Single-residue replacements in a nanobody modelled against Yersinia pestis chorismate mutase

A tyrosine projecting from a helix marked the centre of the site on the target, the chorismate mutase domain of the secreted chorismate mutase of Yersinia pestis. CDR2 and CDR3 of the binder, a nanobody (VHH), converged on its ring. All structures and all changes in binding came from prediction, and none from experiment.

Target sequence: QQCGQTAPLINERLSYMKDVAGYKAENHLPIEDRIQEEKVINSAMAQAESLGLNGESIKPLMVAQINAAKAIQYRYR

Starting nanobody: QLQLVESGGGLVQAGGSMRLSCAASRNIYYFLMGWHRQAPGKQRELVAKIIAGRINYADSVKGRFTISRDNTKNTVYLQMNSLKVEDTAVYYCAADDLDTNEEYWGQGTQVTVSS

In silico complex, binder last:
């Protein structure tokens, strides 16, 4: 569905989480930003509904992806 | 959520140089930032990407193009040297939020290399 390389393969994406955690630590940034996470989830749900999909059906996947990214980052802090 | 605006494109002679800029509407600390291009009749292809201290280039541009990032200005650059007619394309800035798996694209900027 995506043609570019800005949507990397799952294993490549997970490898970048170590780098992301290091960058956040070096710059004294928190791993979690729950306000931003909610904004992103709500925006994606609204966009899905504008395309005729059920926004509530995509929420669990997004939450799982966000939580997995945070868990990986905490492991490397 | 994140807006990306490319600039710096235009007409340039083969062998010349050009720098593209991609201004982001907020900080890009956690994003995989990249430049892609699409030539007429071709599929969009990755040109370069940057995350933290890692940079990758397409083979066709290695040694000629340099991607860089200035987080204080929320801006990513693509310095293009030794330009070839084959580099003619619309160049797009893209960002992938690795925390949320959301993807953002700019509108594109035309680069035309004349012989």
């Amino acid at each position: 569905q995506q043609c570019g390389q800005t949507a990397p393969l799952i294993n490549e994406r997970l490898s970048y989480m170590k780098d992301v955690a290091g960058y956040k630590a070096e710059n004294h940034l928190p791993i979690e930003d729950r306000i931003q996470e909610e904004k992103v989830i709500n925006s994606a749900m609204a966009q899905a509904e504008s395309l005729g999909l059920n926004g509530e059906s995509i929420k669990p996947l997004m939450v799982a992806q966000i939580n997995a990214a945070k868990a990986i980052q905490y492991r490397y802090r | 959520q994140l807006q990306l605006v490319e600039s710096g494109g235009g007409l340039v002679q083969a062998g010349g140089s050009m720098r593209l800029s991609c201004a982001a509407s907020r900080n890009i600390y956690y994003f995989l930032m990249g430049w892609h291009r699409q030539a007429p009749g071709k599929q969009r292809e990755l040109v370069a990407k940057i995350i933290a201290g890692r940079i990758n280039y397409a083979d066709s541009v290695k040694g000629r193009f340099t991607i860089s990032r200035d987080n204080t200005k929320n801006t990513v650059y693509l310095q293009m040297n030794s330009l070839k007619v084959e580099d003619t394309a619309v160049y797009y800035c893209a960002a992938d939020d690795l925390d949320t798996n959301e993807e953002y694209w700019g509108q594109g900027t035309q680069v035309t290399v004349s012989s």

Residues were numbered sequentially along each chain, without an antibody numbering scheme. In the starting model, binder Lys49, Ile51, Arg54 and Leu98 surrounded that tyrosine, target Tyr16. Salt bridges joined binder Lys49, Arg54 and Asp99 to target Glu12, Asp19 and Lys24, respectively. Each design carried one replacement in the incumbent, the best nanobody up to that point, and was compared with it.

(1) The replacement p.Tyr29Glu altered a CDR1 residue whose ring lay against target Tyr23. The calculation favored the design, and it became the incumbent. Glu29 still rested on Tyr23 and also formed a hydrogen bond to it, while binder Lys49, Ile51 and Ala52 gained packing on target Tyr16, Val20 and Tyr23, respectively. A carboxylate is a good acceptor for a tyrosine hydroxyl, and this bond, together with closer seating of CDR2, probably explained the gain.

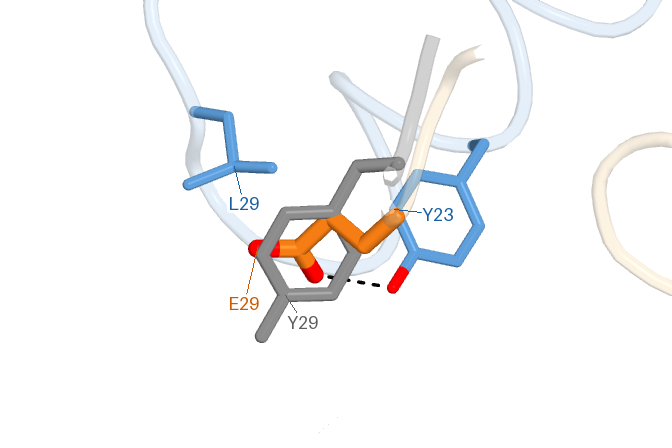
Binder p.Tyr29Glu with target Tyr23 and Leu29, showing the old side chain in gray, the new one in orange and target residues in blue. Dashes in these pictures mark polar contacts in a single prediction; a bond that most other predictions lack is treated as absent in the text.

(2) In CDR2, p.Ile51Val shortened a side chain that touched target Tyr16 and Val20. The design ranked lower and was set aside. Val51 reached only Tyr16, and neighbouring binder Ala52 lost its contact with target Tyr23. The extra carbon of isoleucine was apparently needed to span this hydrophobic stretch of the helix.

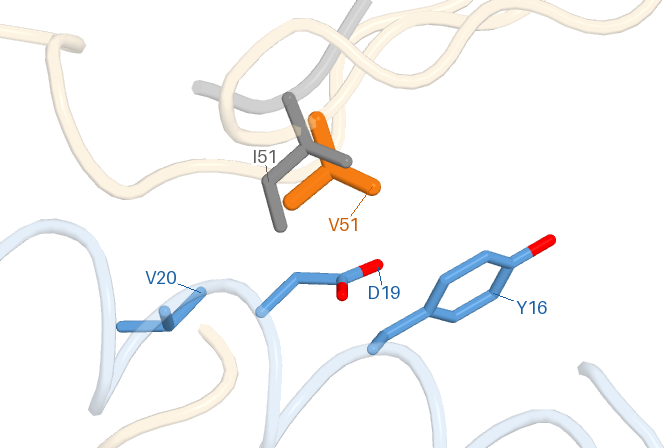
Binder p.Ile51Val with target Tyr16, Asp19 and Val20.

(3) Leu32 in CDR1, which sat against target Tyr16, was changed by p.Leu32Phe. The modelled interface deteriorated sharply, and leucine was kept. No reliable binding arrangement was obtained, so the new contacts could not be assigned. The larger, rigid ring may have lacked room beside Tyr16, although this remained conjecture.

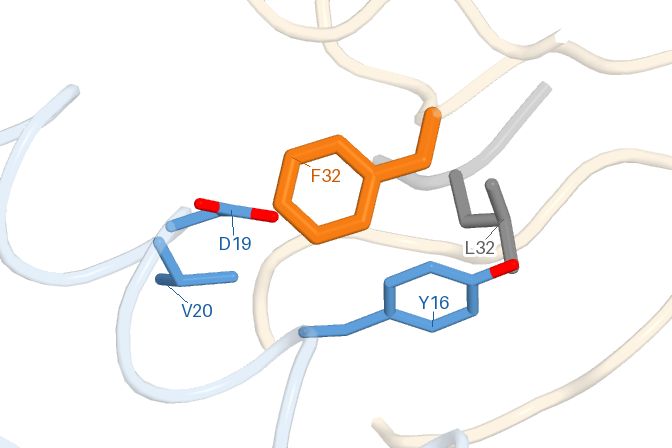
Binder p.Leu32Phe with target Tyr16, Asp19 and Val20.

(4) The CDR2 replacement p.Lys49Trp removed a lysine that formed a salt bridge with target Glu12 and met target Tyr16 through both packing and a hydrogen bond. The ranking was essentially unchanged, and the incumbent stood. Trp49 kept a hydrogen bond to Tyr16 but lost the salt bridge, while binder Leu32 and His36 gained contacts with target Thr6. Either these offset the loss or the ion pair had contributed little.

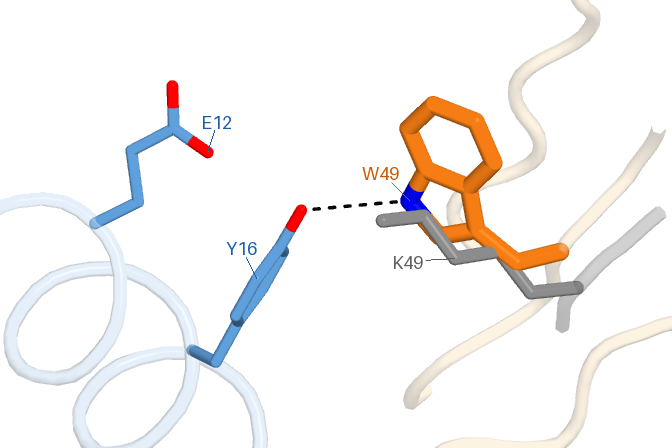
Binder p.Lys49Trp with target Glu12 and Tyr16.

(5) At the end of CDR3, p.Tyr104Leu replaced a ring that only grazed target Val40. The calculation showed no clear preference, so tyrosine stayed. Leu104 made no persistent contact with the target, consistent with a peripheral position where neither side chain mattered much.

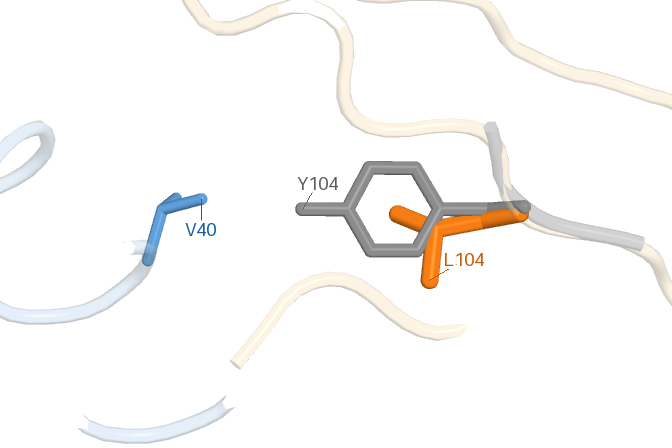
Binder p.Tyr104Leu with target Val40.

(6) With p.Ala52Met, a long, flexible side chain took the place of a CDR2 methyl group touching target Tyr23. This design was inferior by the score and was dropped. Met52 extended across target Asp19, Val20 and Tyr23, but binder Lys49 lost its packing on target Tyr16, as did binder Ile51 on Val20. The wider reach may have come at the expense of the neighbours' fit.

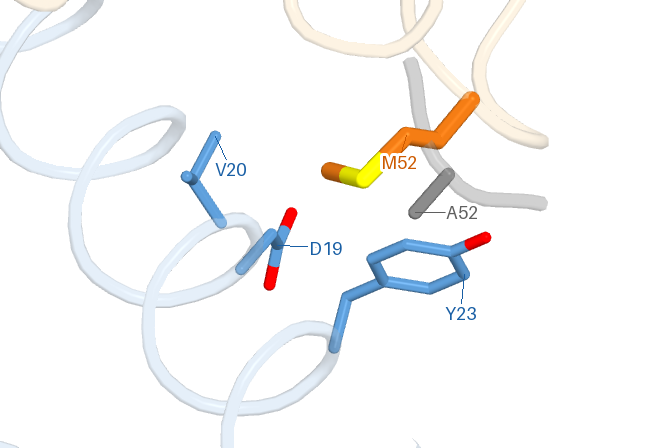
Binder p.Ala52Met with target Asp19, Val20 and Tyr23.

(7) In CDR3, p.Glu102Val exchanged an acidic residue lying against target Val40 for a small hydrophobic one. The modelled interface improved, and the replacement was carried forward alongside Glu29. Val102 made only glancing contact with target Val40 and Met62, and some CDR2 packing was lost, so added contacts did not explain the result. One possibility was that the binder no longer paid to strip water from a carboxylate beside a nonpolar patch.

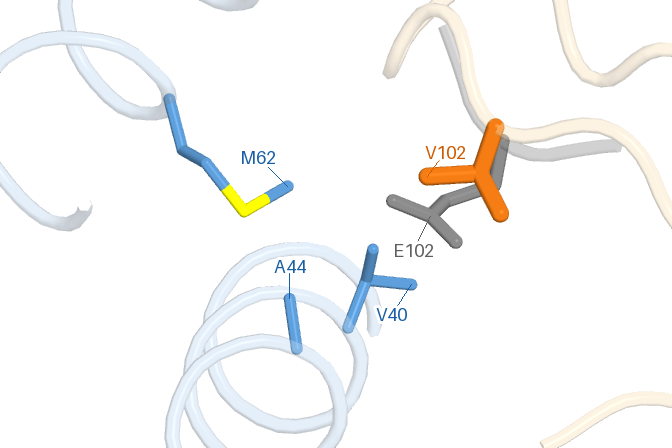
Binder p.Glu102Val with target Val40, Ala44 and Met62.

(8) The replacement p.Ala52Ile put a branched side chain where alanine touched target Tyr23. The design ranked about level with the incumbent and was not adopted. Ile52 contacted target Asp19, Val20 and Tyr23, and binder Gln1 gained a hydrogen bond to target Gln36. There seemed to be room for a larger residue, but no net reward for filling it.

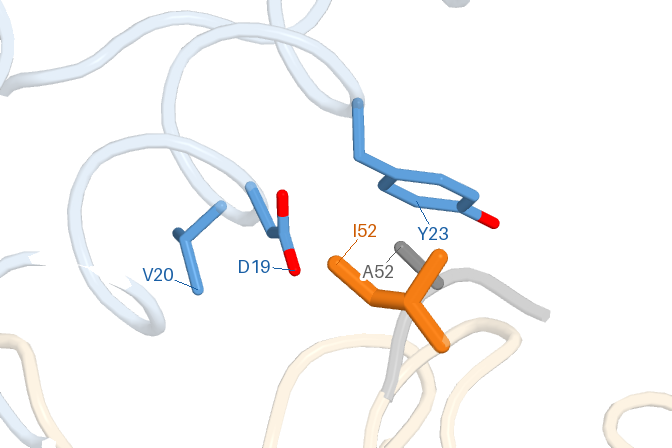
Binder p.Ala52Ile with target Asp19, Val20 and Tyr23.

(9) Before p.Leu98Phe, the CDR3 leucine lay against target Tyr16, Met17 and Val20 and made a backbone hydrogen bond to target Arg13. The modelled interface neither improved nor deteriorated appreciably, and leucine remained. Phe98 rested on Arg13, Tyr16 and Met17, without the backbone bond or the Val20 contact, and binder Glu29 lost its hydrogen bond to target Tyr23. New contacts elsewhere, including a hydrogen bond from binder Arg26 to target Gln36, may have balanced these losses.

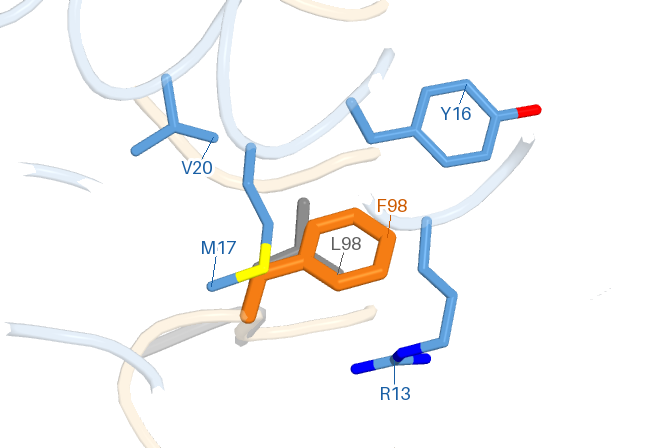
Binder p.Leu98Phe with target Arg13, Tyr16, Met17 and Val20.

(10) Also in CDR3, p.Asn101Asp introduced a charge in place of an amide that hydrogen-bonded to target Arg13 and lay against both it and target Gln65. The calculation disfavored the design, and it was discarded. Asp101 formed a salt bridge with Arg13 but lost the packing on both residues, and binder Leu98 lost contact with target Met17. The ion pair probably did not repay the cost of partly burying a new charge.

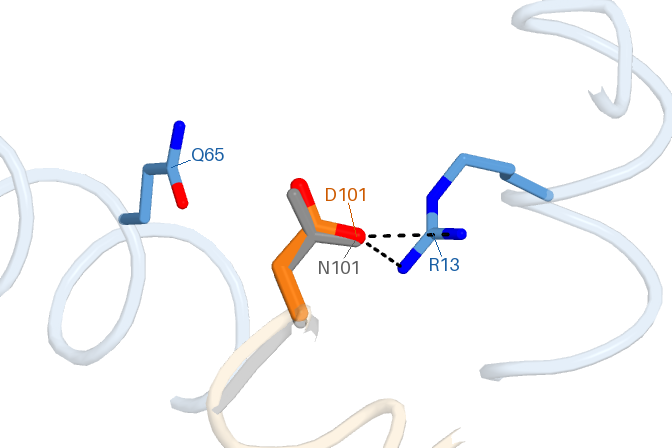
Binder p.Asn101Asp with target Arg13 and Gln65.

(11) The CDR1 replacement p.Tyr30Thr removed a ring that contacted target Val20, Tyr23 and Lys24. The design ranked slightly higher and became the incumbent. Thr30 retained the Tyr23 and Lys24 contacts, binder Glu29 reached target Leu29, and binder Lys49 and Ile51 regained their packing on target Tyr16 and Val20. A smaller residue may have let the adjacent loops settle, although binder Leu98 parted from target Met17.

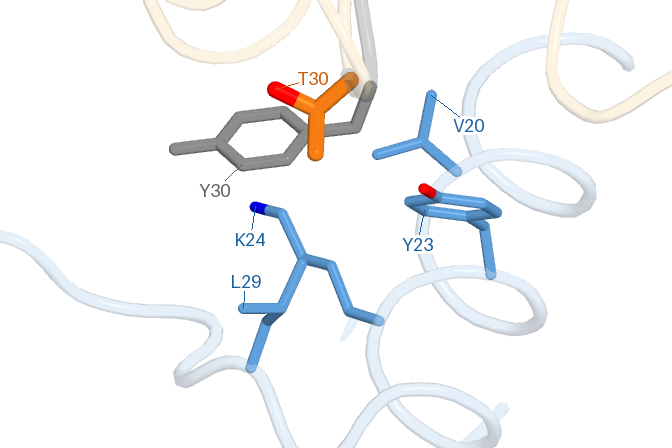
Binder p.Tyr30Thr with target Val20, Tyr23, Lys24 and Leu29.

(12) Arg26 in CDR1, which brushed target Gln36, was changed by p.Arg26Leu. The result was slightly inferior by the score, so arginine was retained. Leu26 made equally marginal contact with Gln36, while binder Glu29 no longer touched target Leu29. That indirect loss might have accounted for the small decline, which the contacts at position 26 did not explain.

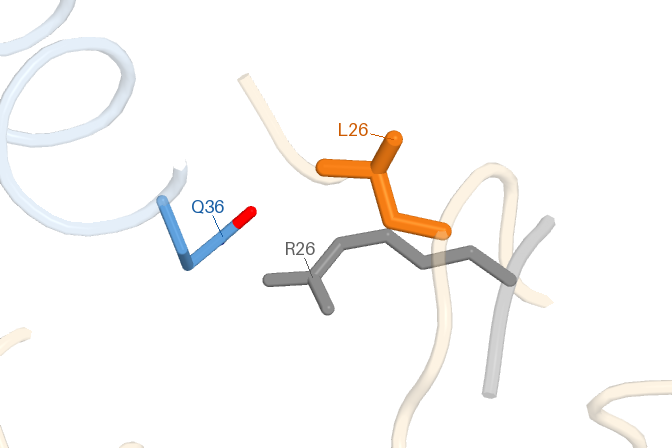
Binder p.Arg26Leu with target Gln36.

(13) The replacement p.Asn101Gly deleted the CDR3 side chain that hydrogen-bonded to target Arg13 and rested on it and target Gln65. The ranking hardly moved, and the incumbent stayed. Gly101 only skimmed those residues, while binder Leu98 gained contact with target Val20. The amide thus appeared dispensable, suggesting that aspartate had suffered more from its charge than from lost packing.

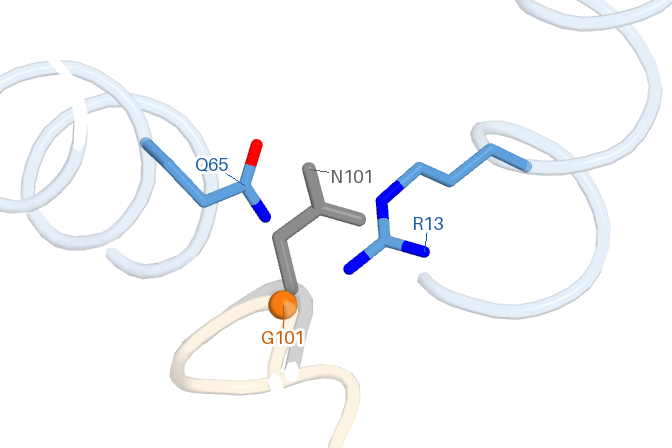
Binder p.Asn101Gly with target Arg13 and Gln65.

(14) In CDR2, p.Ala52Leu enlarged the alanine adjoining target Tyr23. The design was comparable to the incumbent by the score and was not taken forward. Leu52 covered target Asp19, Val20 and Tyr23, while binder Thr30 traded target Lys24 for Val20 and binder Lys49 lost packing on target Tyr16. Methionine, isoleucine and leucine, each in a different incumbent, had all reached the same residues without benefit, so this extra surface seemed to offer little.

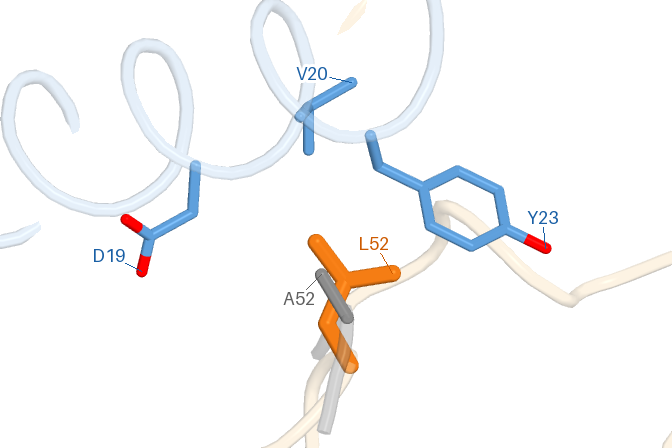
Binder p.Ala52Leu with target Asp19, Val20 and Tyr23.

The best design overall was design 11, which combined p.Tyr29Glu, p.Glu102Val and p.Tyr30Thr. It ranked far higher than the starting nanobody, and its interface was predicted with moderate confidence.

Final nanobody: QLQLVESGGGLVQAGGSMRLSCAASRNIETFLMGWHRQAPGKQRELVAKIIAGRINYADSVKGRFTISRDNTKNTVYLQMNSLKVEDTAVYYCAADDLDTNVEYWGQGTQVTVSS

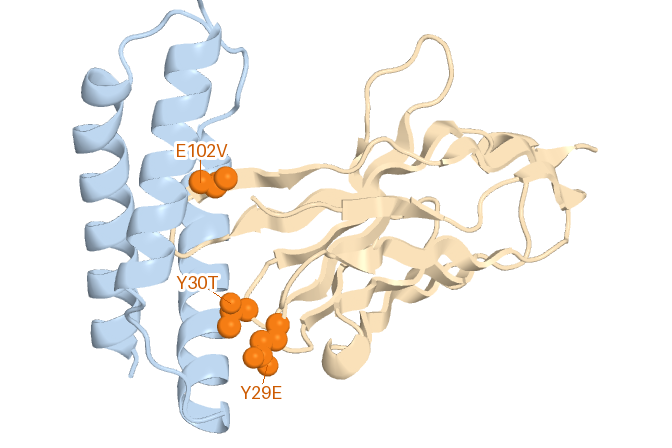
The whole final complex, with the target in pale blue, the binder in pale orange and the side chains that differ from the start as orange spheres.

Taken together, the predictions favored a binder fitted closely to the helical face bearing target Tyr16, Val20 and Tyr23. Aliphatic Leu32 and Ile51 of the binder suited its centre, and position 98 accepted either leucine or phenylalanine. Beside target Tyr23, glutamate at binder position 29 and, by a slight margin, threonine at 30 were preferred to tyrosines, while alanine sufficed at 52. Near target Val40, valine was preferred to glutamate at binder position 102.

Around this core, binder Lys49, Arg54 and Asp99 paired with target Glu12, Asp19 and Lys24, and binder Thr100 lay on target Val40 and Ile66. Of these, only Lys49 was varied, and tryptophan served about as well. The calculation argued most strongly against phenylalanine at binder position 32, and also against valine at 51, methionine at 52, aspartate at 101 and, mildly, leucine at 26. An added salt bridge or a wider contact surface did not by itself improve predicted binding.